# Design review: a minibinder for tubulin-specific chaperone A

The target is fungal tubulin-specific chaperone A.

Target sequence: MPPLSPLSIATAAVQRLVKEEASYHRELKQQEDRIKRLEAEQPGEDADGNREYMLKQEHQALEETKKVLPNMKQKILESIAKVDHLLVEEGQKGMGSNVADINAAKEAISQAKTAIREVS

Starting binder: SNQEIFEWLADQASALQRDPEFPIEDRETLRQLMEMLREIELEQIDNPNMTEEEAQELHERLQEAYRILMELKRRAREHRRRLNQ

Structure prediction before any mutation:
Amino acid sequence: MPPLSPLSIATAAVQRLVKEEASYHRELKQQEDRIKRLEAEQPGEDADGNREYMLKQEHQALEETKKVLPNMKQKILESIAKVDHLLVEEGQKGMGSNVADINAAKEAISQAKTAIREVS
Amino acid sequence: SNQEIFEWLADQASALQRDPEFPIEDRETLRQLMEMLREIELEQIDNPNMTEEEAQELHERLQEAYRILMELKRRAREHRRRLNQ
């Protein structure tokens, strides 16, 4: 198997960050749903006071998830910039450039830019 | 190779991130693991011609990430057992 190029590795990194960011959005929704369910429980259904502890933990987790999302957008932008730089270097190889890697990188950038716009 | 080990670890950490039953108290540690893995990934991108010494140091960092991942998996399994009682 041929060794993976820096362009190929950076392309995979963009794709991974986009999937990770989508996962945090899903986690946010799941956290909001769990909070809603815990808030709807009657006090007598949890005589040990466990509901209040879990609700406190869920709100803390929700706030941490909200803080991660702006950082994810910045990480994706930085990762796009690395791929752009490596695309220039790959294009400078002329006939020696890897067309498949170039095409995958361009597609990954396009999808990442779409993801940033849809979640901002 | 270090990249193959990295990809496996990243996939496993992402699976824990997506697990709604993953313990709330461990999510910050999981986030820190994912940041650690991202730092390793960036080093591979930024240094494509690593020396053997640099590659060995990176491998040791991957081994540490592996140990953290395994502990998180152990805690998740134990947590799930408690939920099933």

All structures and binding outcomes here come from computation, not measurement.

## Along the binder's two interface helices

The first mutant is Glu35→Tyr, on helix 2, where the glutamate only grazes target Lys75. Predicted binding goes down sharply from that of the parent, the best design so far. No reliable docking emerges, and so faint a contact does not explain the loss.

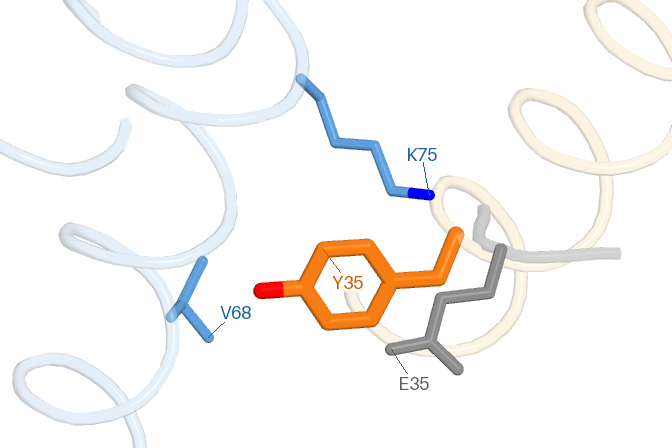
Glu35→Tyr near target Val68 and Lys75, with the old side chain gray, the new one orange and target residues blue. Here and below, any dashes link polar atoms that lie close in one sampled model; the discussion ignores those that don't recur across predictions.

Arg18→Lys changes a helix 1 residue lying close to the like charge of target Arg26. Here the mutation greatly lowers predicted binding. The binder's placement becomes uncertain, perhaps because lysine's more concentrated charge is harder to accommodate beside Arg26.

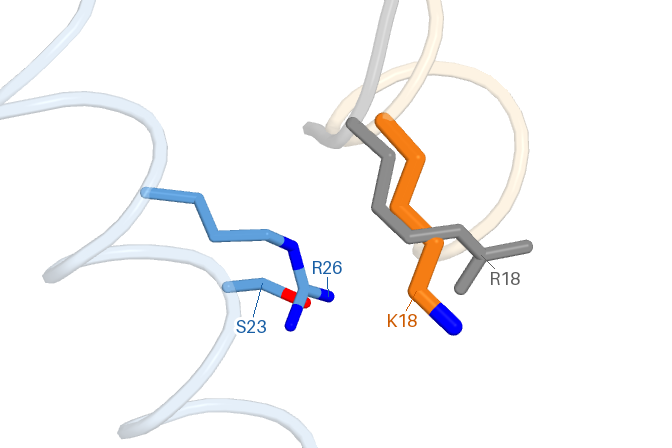
Arg18→Lys with target Ser23 and Arg26.

Glu41→Phe replaces a helix 2 residue that rests on target Ala13 and forms a salt bridge with target Arg16. Against the parent, it likely loses heavily on binding. No dependable complex is modelled, plausibly because a bulky, uncharged ring cannot replace the ion pair.

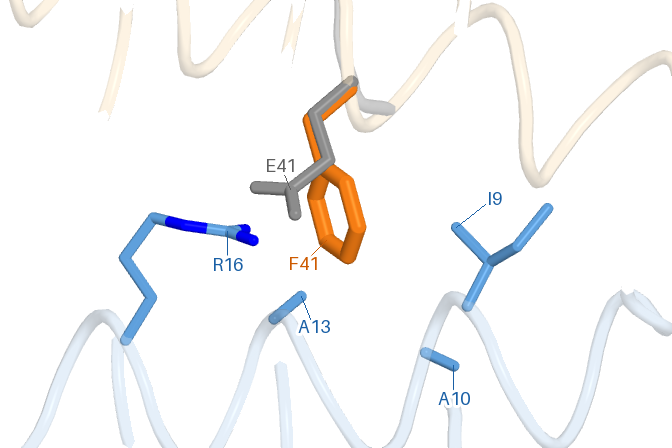
Glu41→Phe overlaid on the parent's pose, with target Ile9, Ala10, Ala13 and Arg16.

Phe6→Tyr adds a hydroxyl to the helix 1 ring that lies against target Arg16. One would expect this mutant to bind far more weakly than the parent. Its position on the target is unresolved, though the site may lack room or a partner for the hydroxyl.

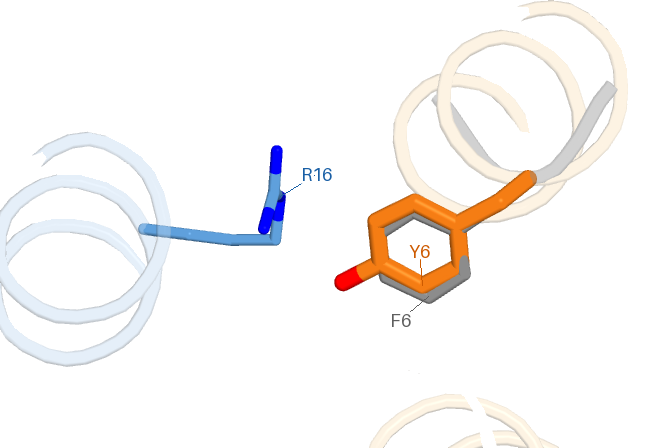
Phe6→Tyr overlaid on the parent's pose, with target Arg16.

Arg27→Lys alters a helix 2 residue that touches target Glu27 and pairs with its charge. With lysine present, the binder's hold is predicted to tighten. Both the packing and the salt bridge persist, so the contacts do not explain the gain. This mutant becomes the parent.

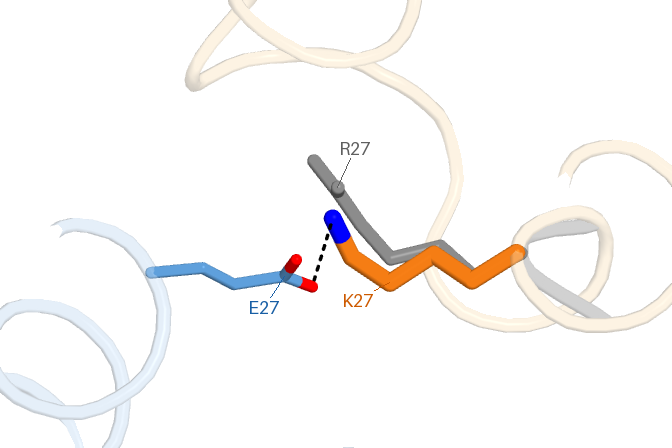
Binder Arg27→Lys with target Glu27.

## The patch around target Ile9, Arg16 and Lys82

Ile45→Tyr enlarges a helix 2 side chain nestled against target Ile9 and Ala10. Computed binding drops steeply. The mutant finds no convincing placement, which suggests that this nonpolar spot cannot take a long ring with a polar tip.

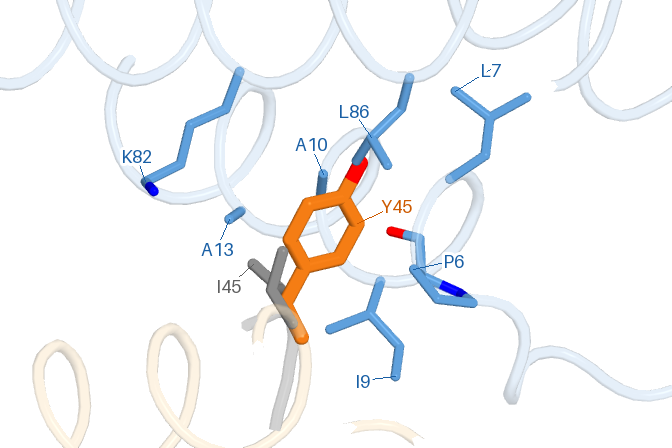
Ile45→Tyr overlaid on the parent's pose, with target residues including Ile9, Ala10 and Lys82.

Phe6→Gln exchanges the ring on target Arg16 for a flexible amide. Here the change lowers modelled binding by a wide margin. As with tyrosine, the docking is unreliable, and together the two suggest a need for a flat, wholly nonpolar side chain.

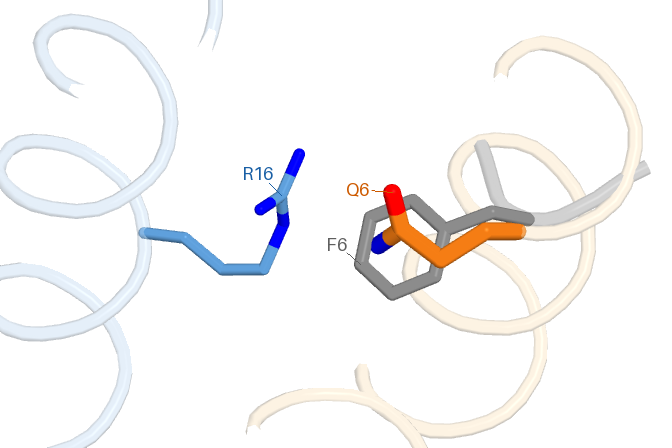
Phe6→Gln overlaid on the parent's pose, with target Arg16.

Asp46→Pro, late in helix 2, replaces the salt-bridge partner of target Lys82. It is predicted to lose badly to the parent. No clear bound arrangement results. Proline both removes the charge and tends to disrupt helices, and either could be responsible.

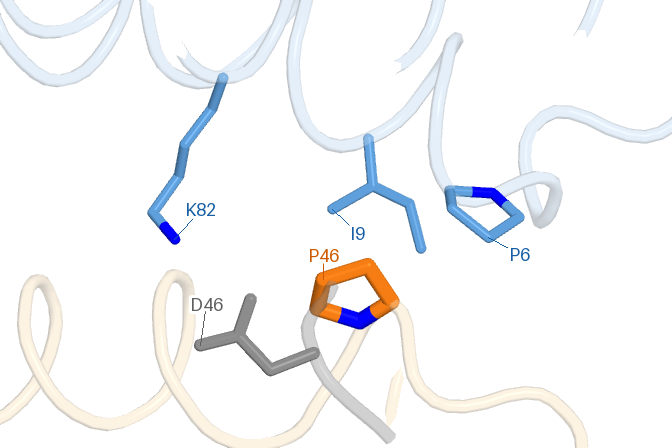
Asp46→Pro overlaid on the parent's pose, with target Pro6, Ile9 and Lys82.

## The surface around target Tyr24 and Glu64

Ile24→Gln changes a residue early in helix 2 that leans on target Gln57, Glu58 and Ala61. One would expect this mutant to bind more tightly than the parent. Gln24 keeps the Ala61 contact and hydrogen-bonds to target Glu64, so an amide probably suits this acidic surface better.

Elsewhere, binder Glu28 no longer sits near the like charge of Glu64, binder Ile45 reaches target Lys82, and binder Gln17 moves its hydrogen bond from the target's Glu20 backbone to Ser23. The mutation is carried forward alongside Lys27.

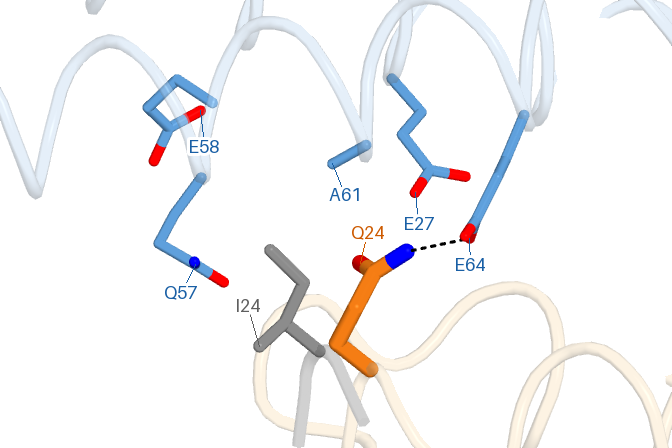
Ile24→Gln with target Glu27, Gln57, Glu58, Ala61 and Glu64.

Gln17→Ile replaces the helix 1 residue that now hydrogen-bonds to target Ser23 and touches target Tyr24. With isoleucine in place, the predicted hold loosens. Ile17 retains only the Tyr24 contact, but whether the missing bond or the new shape matters is unclear.

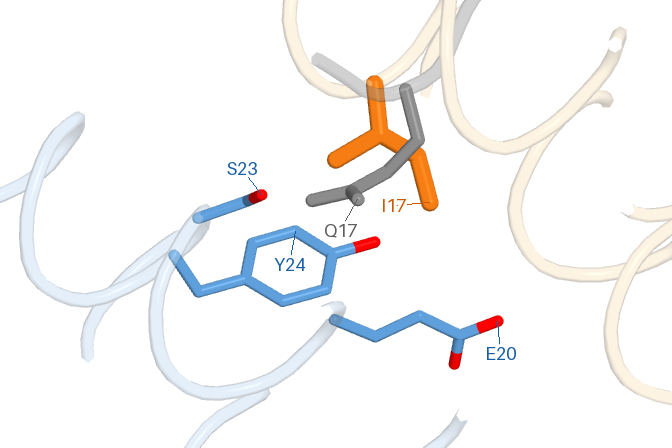
Gln17→Ile with target Glu20, Ser23 and Tyr24.

Arg31→Ile shortens a helix 2 side chain lying across target Tyr24 and Val68. Predicted binding falls a long way. The complex is poorly defined, possibly because isoleucine lacks the reach and flat, charged tip of arginine.

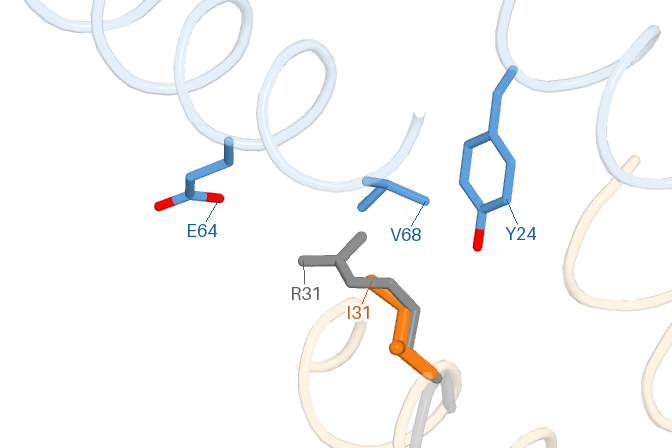
Arg31→Ile overlaid on the parent's pose, with target Tyr24, Glu64 and Val68.

## The two ends of helix 1

Gln3→Tyr changes the residue that meets target Leu4 and Ile9 at the start of helix 1. Here the mutation raises predicted binding. Tyr3 touches the same pair, and its ring probably covers these nonpolar side chains better. Binder Gln17 also trades its hydrogen bond to target Ser23 for one to the target's Glu20 backbone. Tyr3 joins Gln24 and Lys27 in the parent.

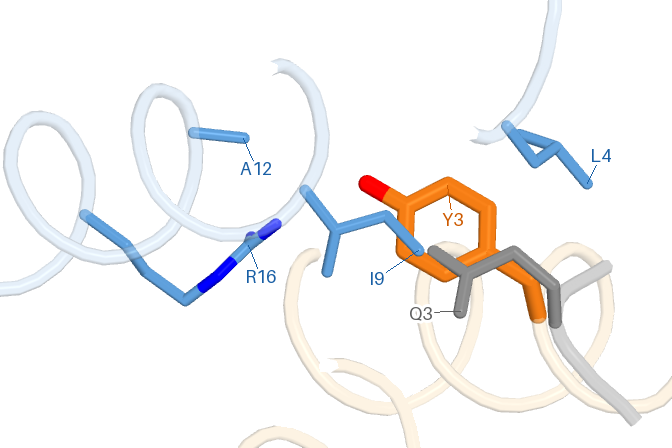
Gln3→Tyr with target Leu4, Ile9, Ala12 and Arg16.

Tyr3→Arg puts a positive charge where that ring covers target Leu4 and Ile9. Against the parent, it likely gives up a great deal of binding. No trustworthy docking remains. Charge presumably suits this greasy patch poorly, especially with target Arg16 nearby.

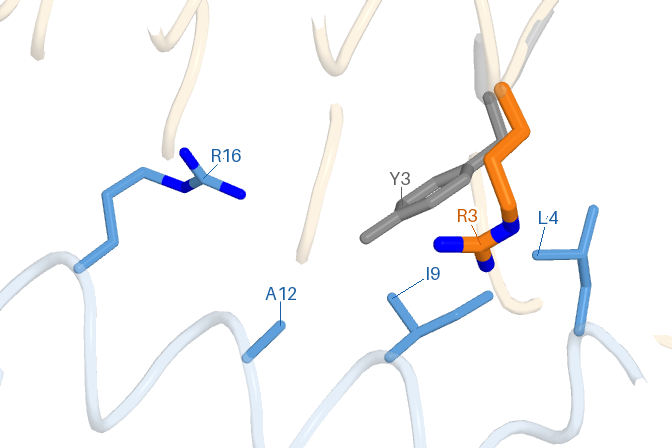
Tyr3→Arg overlaid on the parent's pose, with target Leu4, Ile9, Ala12 and Arg16.

Arg18→Asn, at the other end of the helix, replaces a residue that now just brushes target Ser23 and Arg26. One would expect binding about as tight as the parent's. Asn18 hydrogen-bonds to both, and binder Lys27 gains packing against target Glu27, but binder Gln17 leaves target Tyr24. These changes may cancel out, and the parent keeps Arg18.

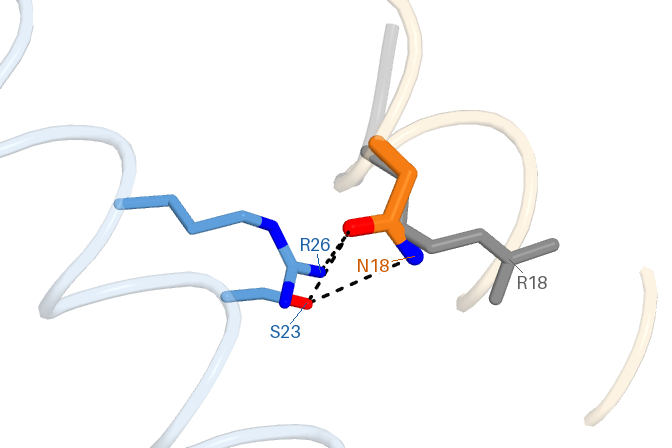
Arg18→Asn with target Ser23 and Arg26.

Arg18→Lys recurs, this time in the current parent, with its light contact to target Ser23 and Arg26. With lysine there, the modelled hold loosens greatly. Placement is again uncertain. Since neutral asparagine is tolerated, the trouble seems to be lysine's compact charge more than the absence of arginine.

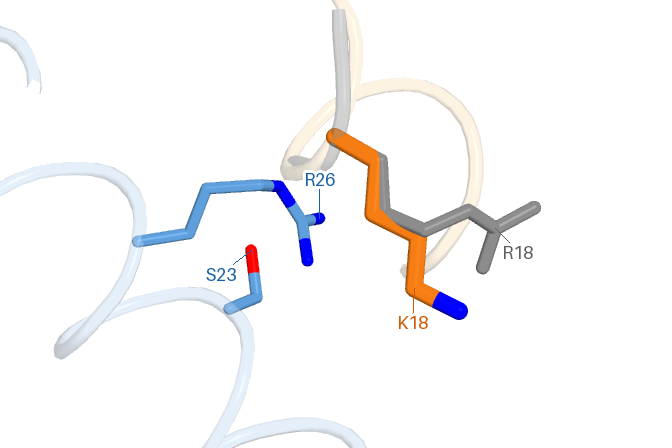
Arg18→Lys overlaid on the parent's pose, with target Ser23 and Arg26.

## Helix 2 beside target Lys75 and Lys82

Arg38→Ile replaces a residue that lies against the target's Leu17 and Lys75, forms a salt bridge with its Glu78 and hydrogen-bonds to its Ser79. Computed binding goes far down. Ile38 preserves the packing but neither polar link, which is the probable cause. Binder Glu39 gains a salt bridge to Lys75, while binder Gln17 stops packing against target Glu20 and Tyr24, and binder Pro48 leaves target Pro6.

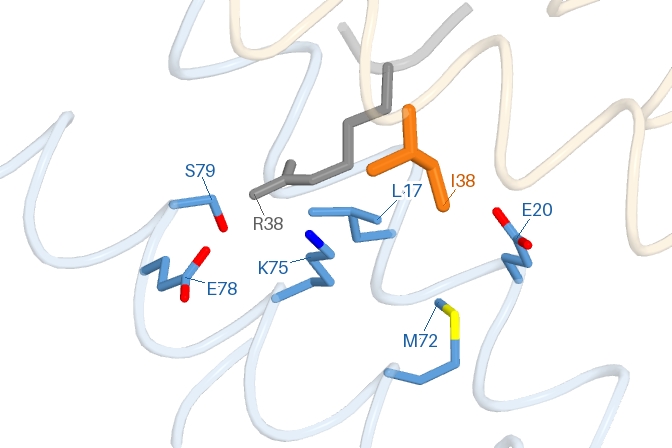
Arg38→Ile with target residues including Leu17, Lys75, Glu78 and Ser79.

Ile45→Leu moves the branch point of a side chain touching target Ile9, Ala10 and Lys82. Here the swap lowers predicted binding sharply. Leu45 keeps Ile9 and Ala10 but meets target Pro6 in place of Lys82. Binder Pro48 loses Pro6, and binder Ala10 loses target Arg16. Taken with the tyrosine result, this suggests that isoleucine's exact shape helps seat the binder.

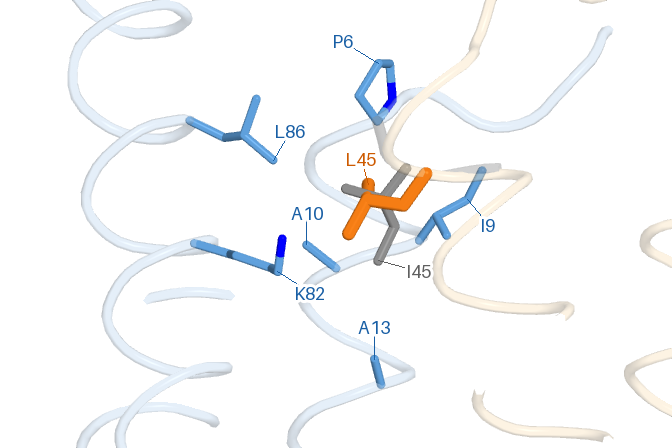
Ile45→Leu with target residues including Pro6, Ile9, Ala10 and Lys82.

## The side chains that meet target Tyr24

Gln17→Val replaces a residue that now touches target Glu20 and Tyr24 and hydrogen-bonds to the Glu20 backbone. Against the parent, it likely ties on binding. Val17 keeps only Tyr24, so a hydrogen bond here appears dispensable. Valine may fit better than the larger isoleucine, although the two come from different parents. Gln17 stays.

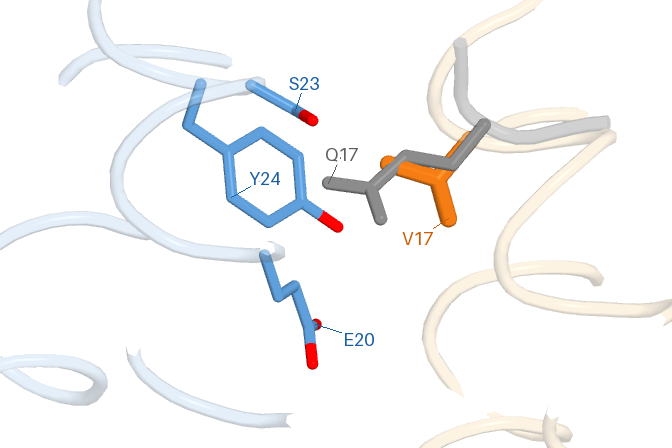
Gln17→Val with target Glu20, Ser23 and Tyr24.

Arg31→Lys keeps the charge of a residue that spans target Tyr24 and Val68 and now forms a salt bridge with target Glu64. One would expect this mutant to bind far more weakly than the parent. Lys31 makes no consistent target contact, binder Gln17 lets go of target Glu20, and binder Glu35 loses its salt bridge to target Lys75. As with isoleucine, the loss points to a need for arginine's length and flat guanidinium group.

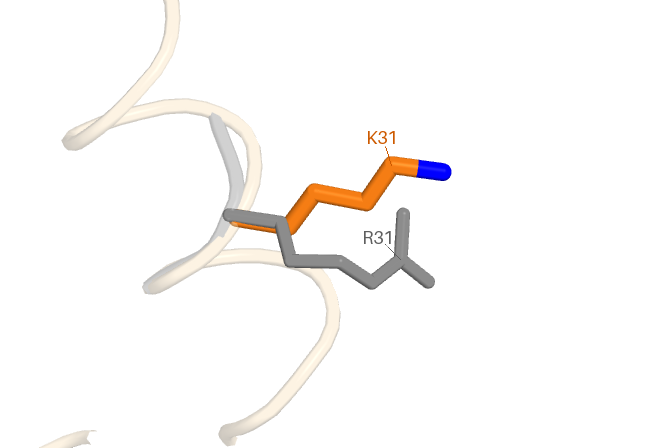
Arg31→Lys with the parent overlaid on the mutant's pose and no target residue near enough to draw.

## The interface as a whole

The best design carries Gln3→Tyr/Ile24→Gln/Arg27→Lys. It is predicted to bind far better than the starting binder, and its interface is modelled with confidence.

Final binder: SNYEIFEWLADQASALQRDPEFPQEDKETLRQLMEMLREIELEQIDNPNMTEEEAQELHERLQEAYRILMELKRRAREHRRRLNQ

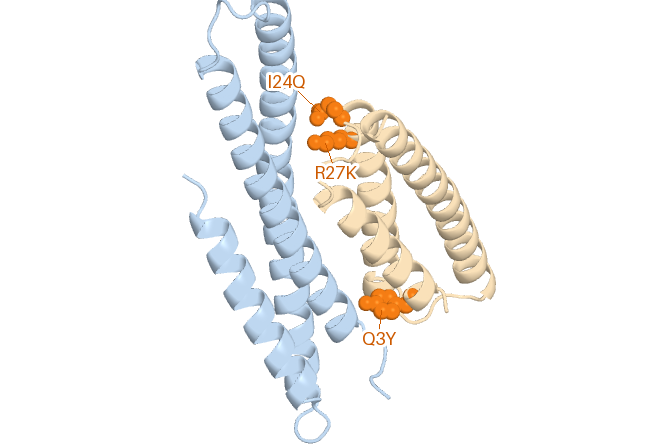
The final complex, with the target pale blue, the binder pale orange and side chains that differ from the start as orange spheres.

On helix 1, the predictions favor tyrosine at position 3 over target Leu4 and Ile9, and phenylalanine at 6 against target Arg16. There is some latitude at the other end, where position 17 accepts glutamine or valine and 18 accepts arginine or asparagine.

On helix 2, they favor glutamine at 24 for target Glu64, lysine at 27 for target Glu27, and isoleucine at 45 for target Ile9, Ala10 and Lys82. Arginines at 31 and 38 combine packing with salt bridges to target Glu64 and Glu78. Acidic residues at 35, 41 and 46 pair with target Lys75, Arg16 and Lys82, respectively.

The predictions argue against arginine at binder position 3, glutamine at 6, isoleucine at 17, 31 or 38, proline at 46, and the aromatic replacements tried at 35, 41 and 45. They also warn against assuming that similar side chains are interchangeable: Phe6→Tyr, Arg18→Lys, Arg31→Lys and Ile45→Leu each carry a large predicted cost.